# Side-chain swaps in a minibinder against a Haladaptatus protein

The target was the halobacterial output domain-containing protein from Haladaptatus.

Target sequence: MTHDSSNDNETDTQTTEITYEIGEGESPSEAVVRATADLTNTPVIDLDPLYFVMDPVHLDGLFGESRRRPGHKEHSVTFSFNGCHISITRDTVVVRRQE

Starting binder: NPPEIVEVEITLRDEEGREVQRIIVPFPADEGAEALAELIRREVLEAFASVLRNRYPDFEVEMTQEGENVYLYRLVSPSGEVKEFRARIRVRRN

The predicted pose of the binder on its target:
Amino acid sequence: MTHDSSNDNETDTQTTEITYEIGEGESPSEAVVRATADLTNTPVIDLDPLYFVMDPVHLDGLFGESRRRPGHKEHSVTFSFNGCHISITRDTVVVRRQE
Amino acid sequence: NPPEIVEVEITLRDEEGREVQRIIVPFPADEGAEALAELIRREVLEAFASVLRNRYPDFEVEMTQEGENVYLYRLVSPSGEVKEFRARIRVRRN
């Protein structure tokens, strides 16, 4: 999906980045796939599988027992997936088109 | 008193030095080197091995330590083709 969620800047301009909040009951690996599908306007079944670039069990485990700490330190994971740069922190996925 | 938290940054790079993956793990600064090594091994290095096995299913994957903060993944196919990836560890403080 090339549109943002609420306050569109321009409806016909291709979106190059989205910020996706990981939902309650949604795993980080599911969120990555959905966010990437949304940004690229590509059905999930047509994406390259996540396990080609990231172990979904490990990814989900990293954030499933993370300790909440005051300050700026959190688990962070970045990788390339389906032509996008993926960045995951705490409960947010940022997906950005590669140049 | 809670300890200071540092960031442990682990990057996996291919033979051309291109970044394939990066993981940043918070780690209590007052824990020792043995605890850090175990975290890296358990949470990161095995995950990289798994990714490489999934990406290159016909290759045998062997991991060896090349230096205090560098791990080599050497992939060898049945035909003798070789691929190399390196994981590098960096500890960052604020």
């Amino acid at each position: 999906m090339t549109h943002d969620s609420s306050n569109d800047n321009e409806t016909d301009t291709q979106t190059t980045e989205i910020t996706y909040e990981i939902g309650e009951g949604e795993s980080p690996s599911e969120a990555v796939v959905r966010a990437t599908a949304d940004l690229t306007n590509t059905p999930v079944i047509d994406l390259d599988p996540l396990y080609f670039v990231m172990d979904p069990v490990h990814l989900d485990g990293l954030f499933g027992e993370s300790r909440r700490r005051p300050g700026h330190k959190e688990h962070s994971v970045t990788f390339s997936f389906n032509g996008c740069h993926i960045s995951i922190t705490r409960d947010t996925v940022v997906v950005r088109r590669q140049e | 008193n809670p300890p200071e938290i540092v960031e442990v940054e682990i990057t996996l790079r291919d033979e051309e030095g291109r970044e394939v993956q990066r993981i940043i793990v918070p780690f209590p600064a007052d824990e020792g080197a043995e605890a850090l090594a175990e975290l890296i091994r358990r949470e990161v290095l095995e995950a990289f091995a798994s990714v490489l096995r999934n990406r290159y299913p016909d290759f045998e994957v062997e991991m060896t330590q090349e230096g205090e903060n560098v791990y080599l993944y050497r992939l060898v196919s049945p035909s003798g083709e070789v691929k190399e990836f390196r994981a590098r560890i960096r500890v960052r403080r604020n």

All structures and binding outcomes here were predicted computationally, and none was measured.

## Trial 1: R22K + I24T

On the binder's second strand, Arg22 and Ile24 made backbone hydrogen bonds with target Thr78 and Ser76, respectively. Following R22K + I24T, the complex showed impaired predicted binding. The variant could not be placed reliably, so neither swap could be singled out, and the start remained the working design.

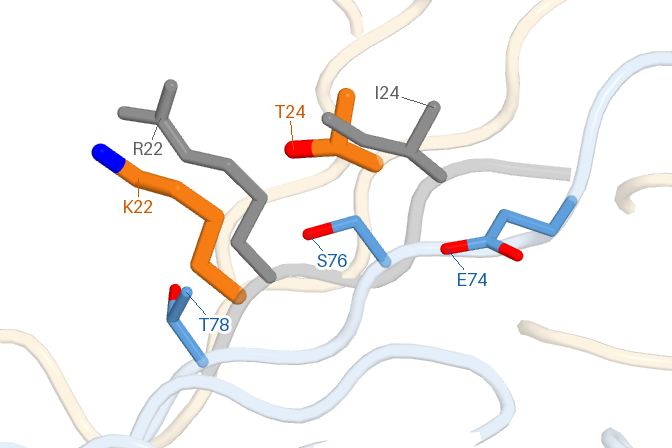
R22K + I24T near target Glu74, Ser76 and Thr78, with old side chains gray, new ones orange and target residues blue. Each close-up shows one of several predicted models, with close polar atoms joined by dashes; some don't hold up in repeat predictions, and the text doesn't count them.

## Trial 2: Q21R

Gln21, on the same strand, hydrogen-bonded to the backbone of target Val53 and leaned on Phe79. In terms of predicted binding, Q21R was a step backward. No dependable pose emerged, though a longer, charged side chain may have fitted poorly there.

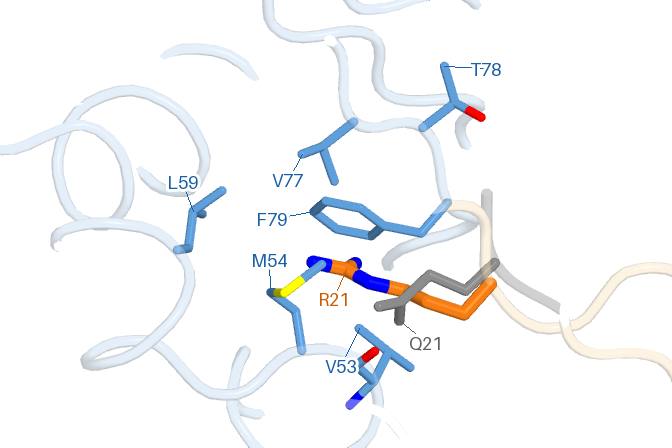
Q21R overlaid on the earlier pose, with target Val53, Met54 and Phe79.

## Trial 3: P26S

Further along that strand, Pro26 rested against target Lys73, Glu74 and His75. As far as modelled binding went, P26S was strongly beneficial, and it entered the working design.

The pose shifted. Ser26 paired with the backbone of target Ser76, while binder Ile24 took over from Arg22 in pairing with target Thr78. Proline lacks a backbone NH, so replacing it probably let the strands pair in a more favorable register.

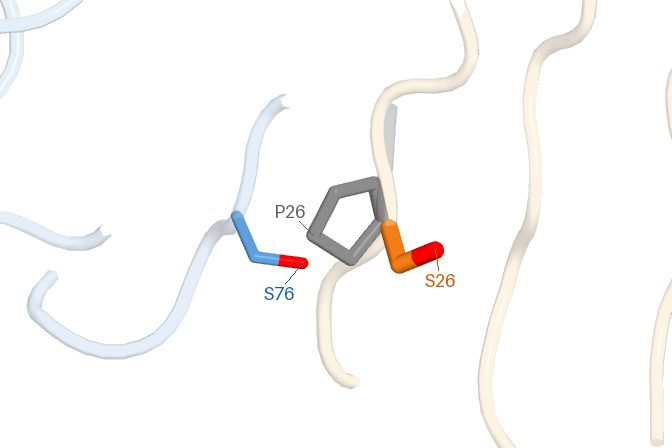
P26S beside target Ser76, with the old binder overlaid on the new pose.

## Trial 4: L39H

Leu39, in the binder's first helix, had no consistent contact with the target. Following L39H, predicted binding was essentially unchanged, and leucine stayed. The histidine only grazed target Gly61, suggesting a position too peripheral to matter much.

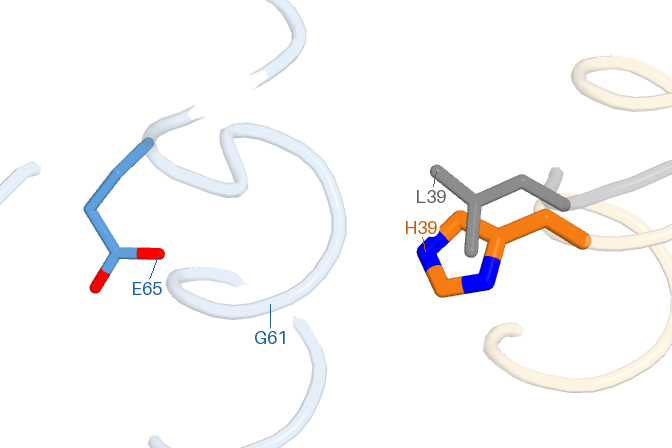
L39H with target Gly61 and Glu65.

## Trial 5: A47H

Ala47, in the same helix, sat against target His58. For computed binding, A47H was a long step back from the working design.

His47 hydrogen-bonded to the backbone of target Val53 and Asp55, but binder Asn54 lost its bond to target Tyr51, and binder Arg55 stopped packing against target Phe52. The bulky ring probably disturbed the seating of the helix.

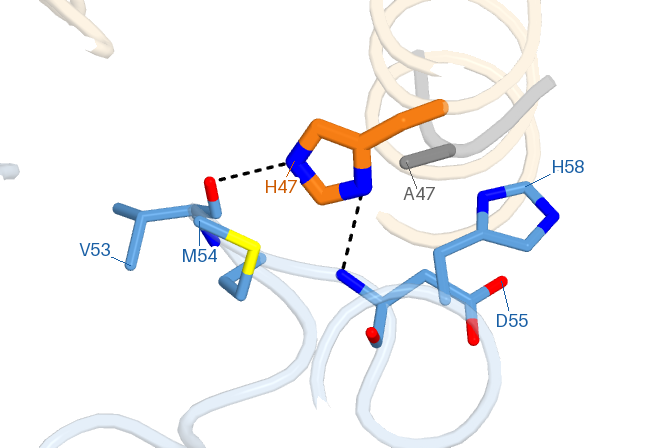
A47H among target Val53, Met54, Asp55 and His58.

## Trial 6: A47H + N54W

Ala47 faced target His58, while Asn54, two turns along the binder helix, touched target Tyr51 and Phe52 and bonded to the Tyr51 backbone. As far as predicted binding went, the pair was severely detrimental.

Trp54 lay against both aromatics without that bond, His47 again engaged the target backbone, and binder Arg55 lost its hold on target Phe52. The extra aromatic surface apparently could not offset crowding at position 47.

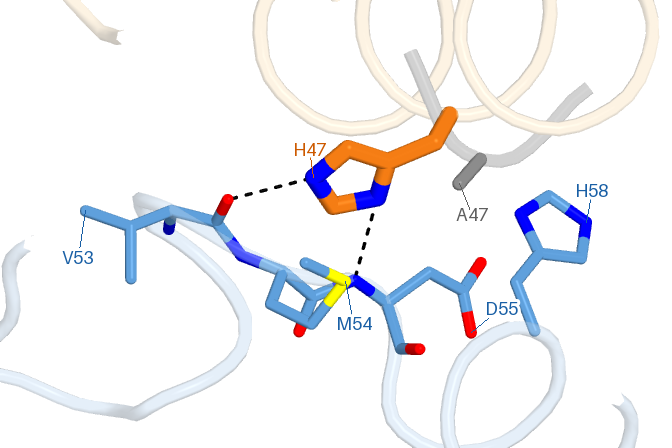
The A47H swap of this pair, with target Val53, Met54, Asp55 and His58.

## Trial 7: N54H

Binder Asn54, which contacted target Tyr51 and Phe52, was next changed alone. Following N54H, the complex showed about the same modelled binding, and the swap was not kept. His54 still touched Tyr51 but made no backbone hydrogen bond, suggesting that this bond was dispensable or offset by gains nearby.

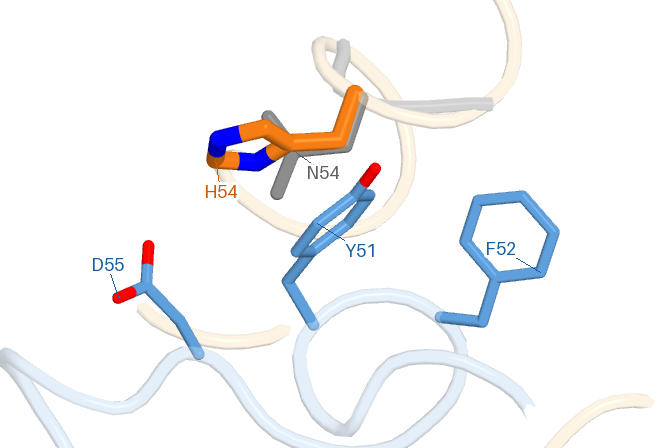
N54H with target Tyr51, Phe52 and Asp55.

## Trial 8: Q21R

In the shifted pose, binder Gln21 lay against target Val53 and bonded to its backbone. In terms of predicted binding, Q21R was a major setback.

Arg21 bonded instead to the backbone of target Phe52, while binder Arg55 lost its own bond there and binder Val51 left target Met54. The arginine may have competed with the helix for this stretch of the target.

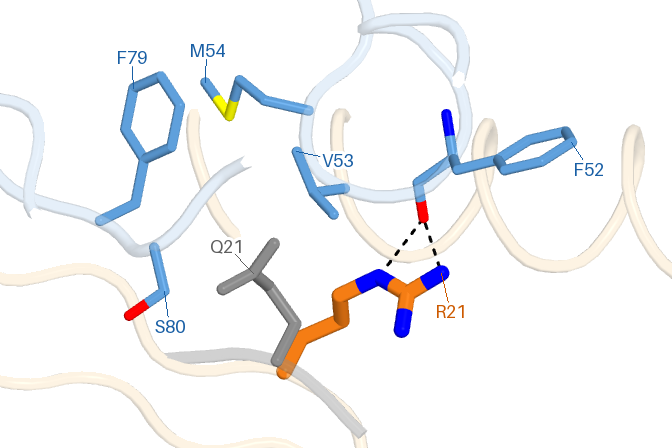
Q21R with target Phe52, Val53, Met54 and Phe79.

## Trial 9: A47R

Binder Ala47 presented just a methyl group to target His58. As far as computed binding went, A47R was highly detrimental. The complex could not be modelled with confidence, but the result, like that for histidine, suggested little room for a large side chain.

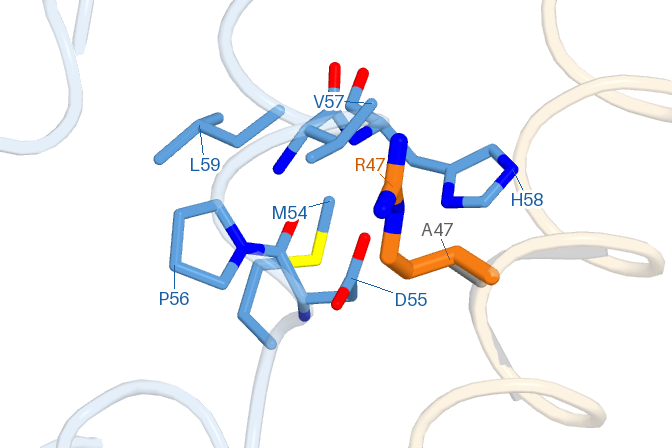
A47R overlaid on the earlier pose, with target Met54, Asp55 and His58.

## Trial 10: V25T

Val25, on the binder's pairing strand, nestled against target His75 and Val77. Following V25T, predicted binding was sharply impaired. Thr25 kept the His75 contact but lost Val77. Threonine is nearly the same shape as valine, so the likely cost was putting a hydroxyl against a nonpolar surface.

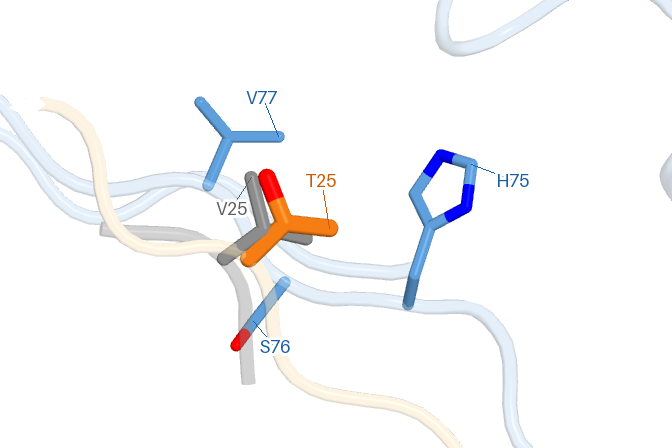
V25T beside target His75, Ser76 and Val77.

## Trial 11: E46S + A47T

Glu46 and Ala47, neighbors in the binder helix, both touched target His58. In modelled binding, the pair was a step down from the working design. Both new residues retained His58, and Thr47 also reached target Met54. The contacts did not explain the loss, which could have reflected the missing carboxylate or threonine's poor fit in helices.

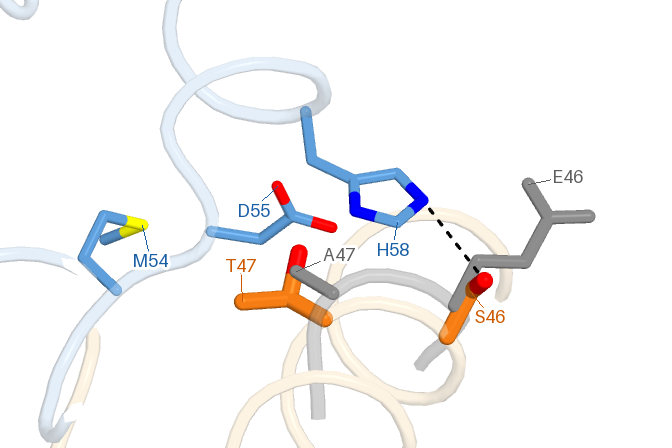
E46S + A47T with target Met54, Asp55 and His58.

## Trial 12: V25Y

Binder Val25, against target His75 and Val77, was this time exchanged for an aromatic. As far as predicted binding went, V25Y was neutral, and valine stayed.

Tyr25 kept target Val77, reached Leu62 and hydrogen-bonded to His58. Meanwhile binder Gln21 left target Val53, and binder Glu43 left target Leu62. The ring seemed to preserve the nonpolar contact that threonine had lost, with other gains and losses cancelling.

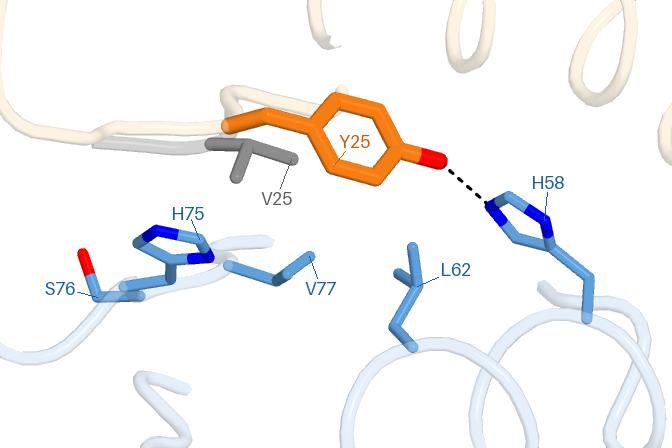
V25Y with target His58, Leu62, His75 and Val77.

## Trial 13: V51L + R55L

In the binder helix, Val51 touched target Phe52, Val53 and Met54, while Arg55 lay against Phe52 and bonded to its backbone. Following the two swaps, computed binding was much poorer. Leu51 lost Met54, and Leu55, whose side chain cannot donate a hydrogen bond, made no lasting contact. Either loss could have been responsible.

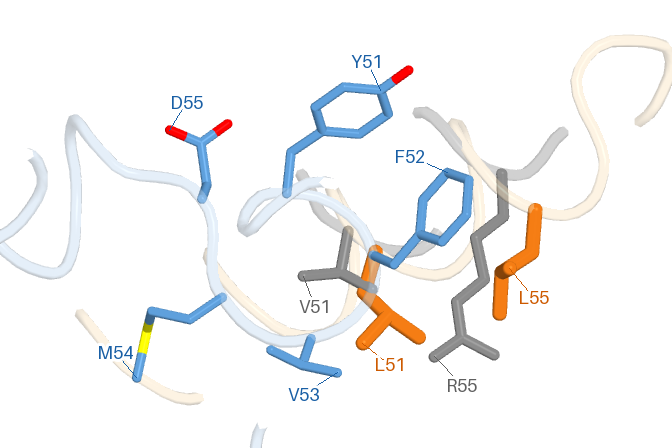
V51L + R55L with target Phe52, Val53 and Met54.

## Trial 14: L36F

Leu36, early in the binder helix, touched target His75. In terms of predicted binding, L36F was an improvement, and it joined P26S in the working design. Phe36 kept His75 and also reached target Arg67, probably because its broad ring suited the flat imidazole and guanidinium groups.

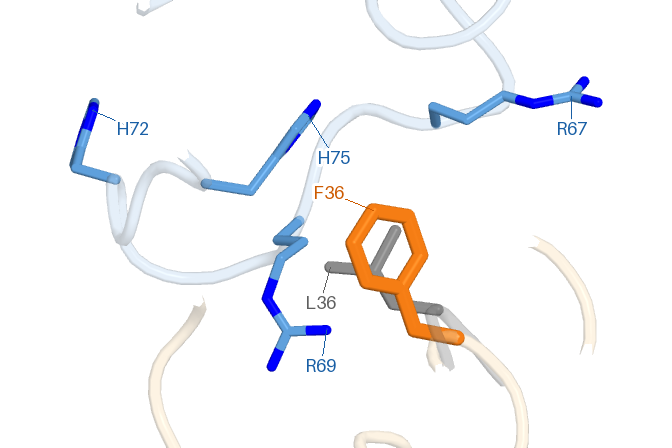
L36F with target Arg67, Arg69, His72 and His75.

## Trial 15: R22K

Binder Arg22 now only brushed target Thr78, Phe79 and Ser80. For modelled binding, R22K was neutral, and arginine was retained. Lys22 made similarly glancing contacts. This cast suspicion on I24T in the first trial, although the pose had since changed.

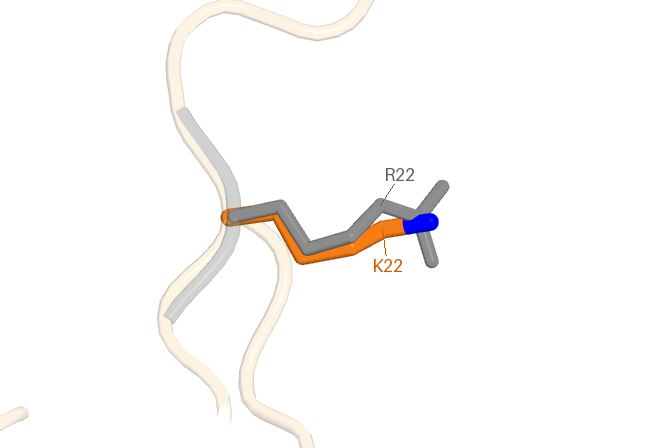
R22K, with no target residue near enough to draw.

## Trial 16: I24T + E43L

Binder Ile24 paired with the backbone of target Thr78, and Glu43, in the binder helix, leaned on target Leu62. Following I24T + E43L, predicted binding was greatly impaired.

Both contacts survived, although binder Asn54 loosened its hold on target Tyr51 and Phe52. The cause was unclear. I24T had now appeared in two losing pairs, but never alone.

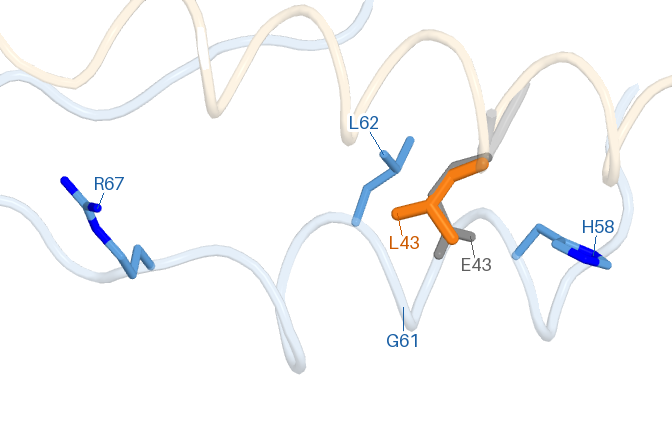
The E43L swap with target His58, Gly61, Leu62 and Arg67.

## Trial 17: I40V + A47S

In the binder helix, Ile40 had no stable target contact, and Ala47 sat against target His58. In terms of predicted binding, the pair improved on the working design, and both swaps were kept.

Val40 met target Leu62, while Ser47 touched target Met54 and His58 and hydrogen-bonded to the Asp55 backbone. Binder Glu43 and Ser50 gained bonds to target His58 and Asp55, respectively. Serine plausibly added a polar contact without crowding, but the credit could not be divided between the swaps.

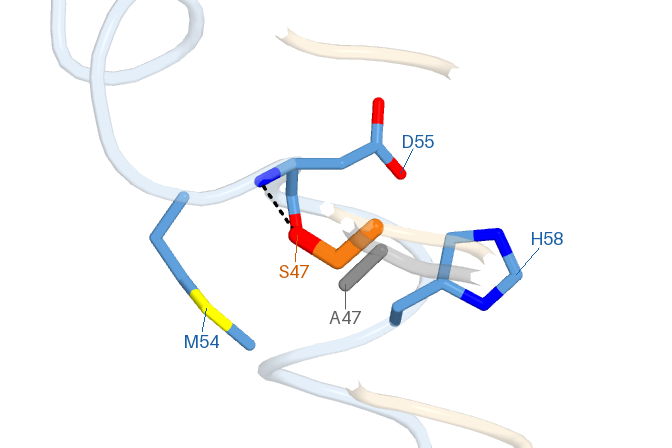
The A47S swap with target Met54, Asp55 and His58.

## The best design and what the predictions favored

The best design carried P26S + L36F + I40V + A47S. Its interface was modelled with confidence, and it was predicted to bind far better than the start.

Final binder: NPPEIVEVEITLRDEEGREVQRIIVSFPADEGAEAFAELVRREVLESFASVLRNRYPDFEVEMTQEGENVYLYRLVSPSGEVKEFRARIRVRRN

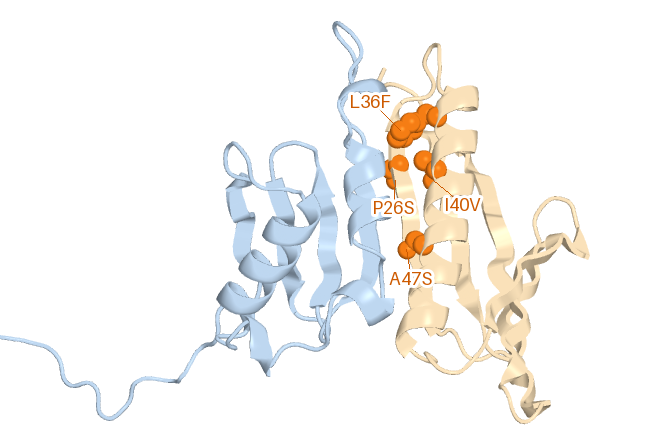
The whole final complex, with the target pale blue, the binder pale orange and side chains that differ from the start as orange spheres.

The predictions favored a binder strand paired with target Thr78 and Ser76 through positions 24 and 26, with a backbone NH available at 26. Nonpolar side chains supported it, with Ile23 against target Met54 and Phe79, and valine or tyrosine at 25 against target Val77.

Along the binder helix, they favored an aromatic at 36 against target Arg67 and His75, Val40 and Glu43 near target Leu62, and a small residue at 47 facing target His58. Binder Val51, Asn54 and Arg55 covered the target from Tyr51 to Met54, and every variant seen to lose an Arg55 contact with target Phe52 fared much worse.

The choices to avoid were proline at 26, arginine at 21, threonine at 25, histidine or arginine at 47 and, less certainly, threonine at 24. Extra hydrogen bonds alone were a poor guide to predicted binding, as His47 made new ones while costing contacts further along the helix.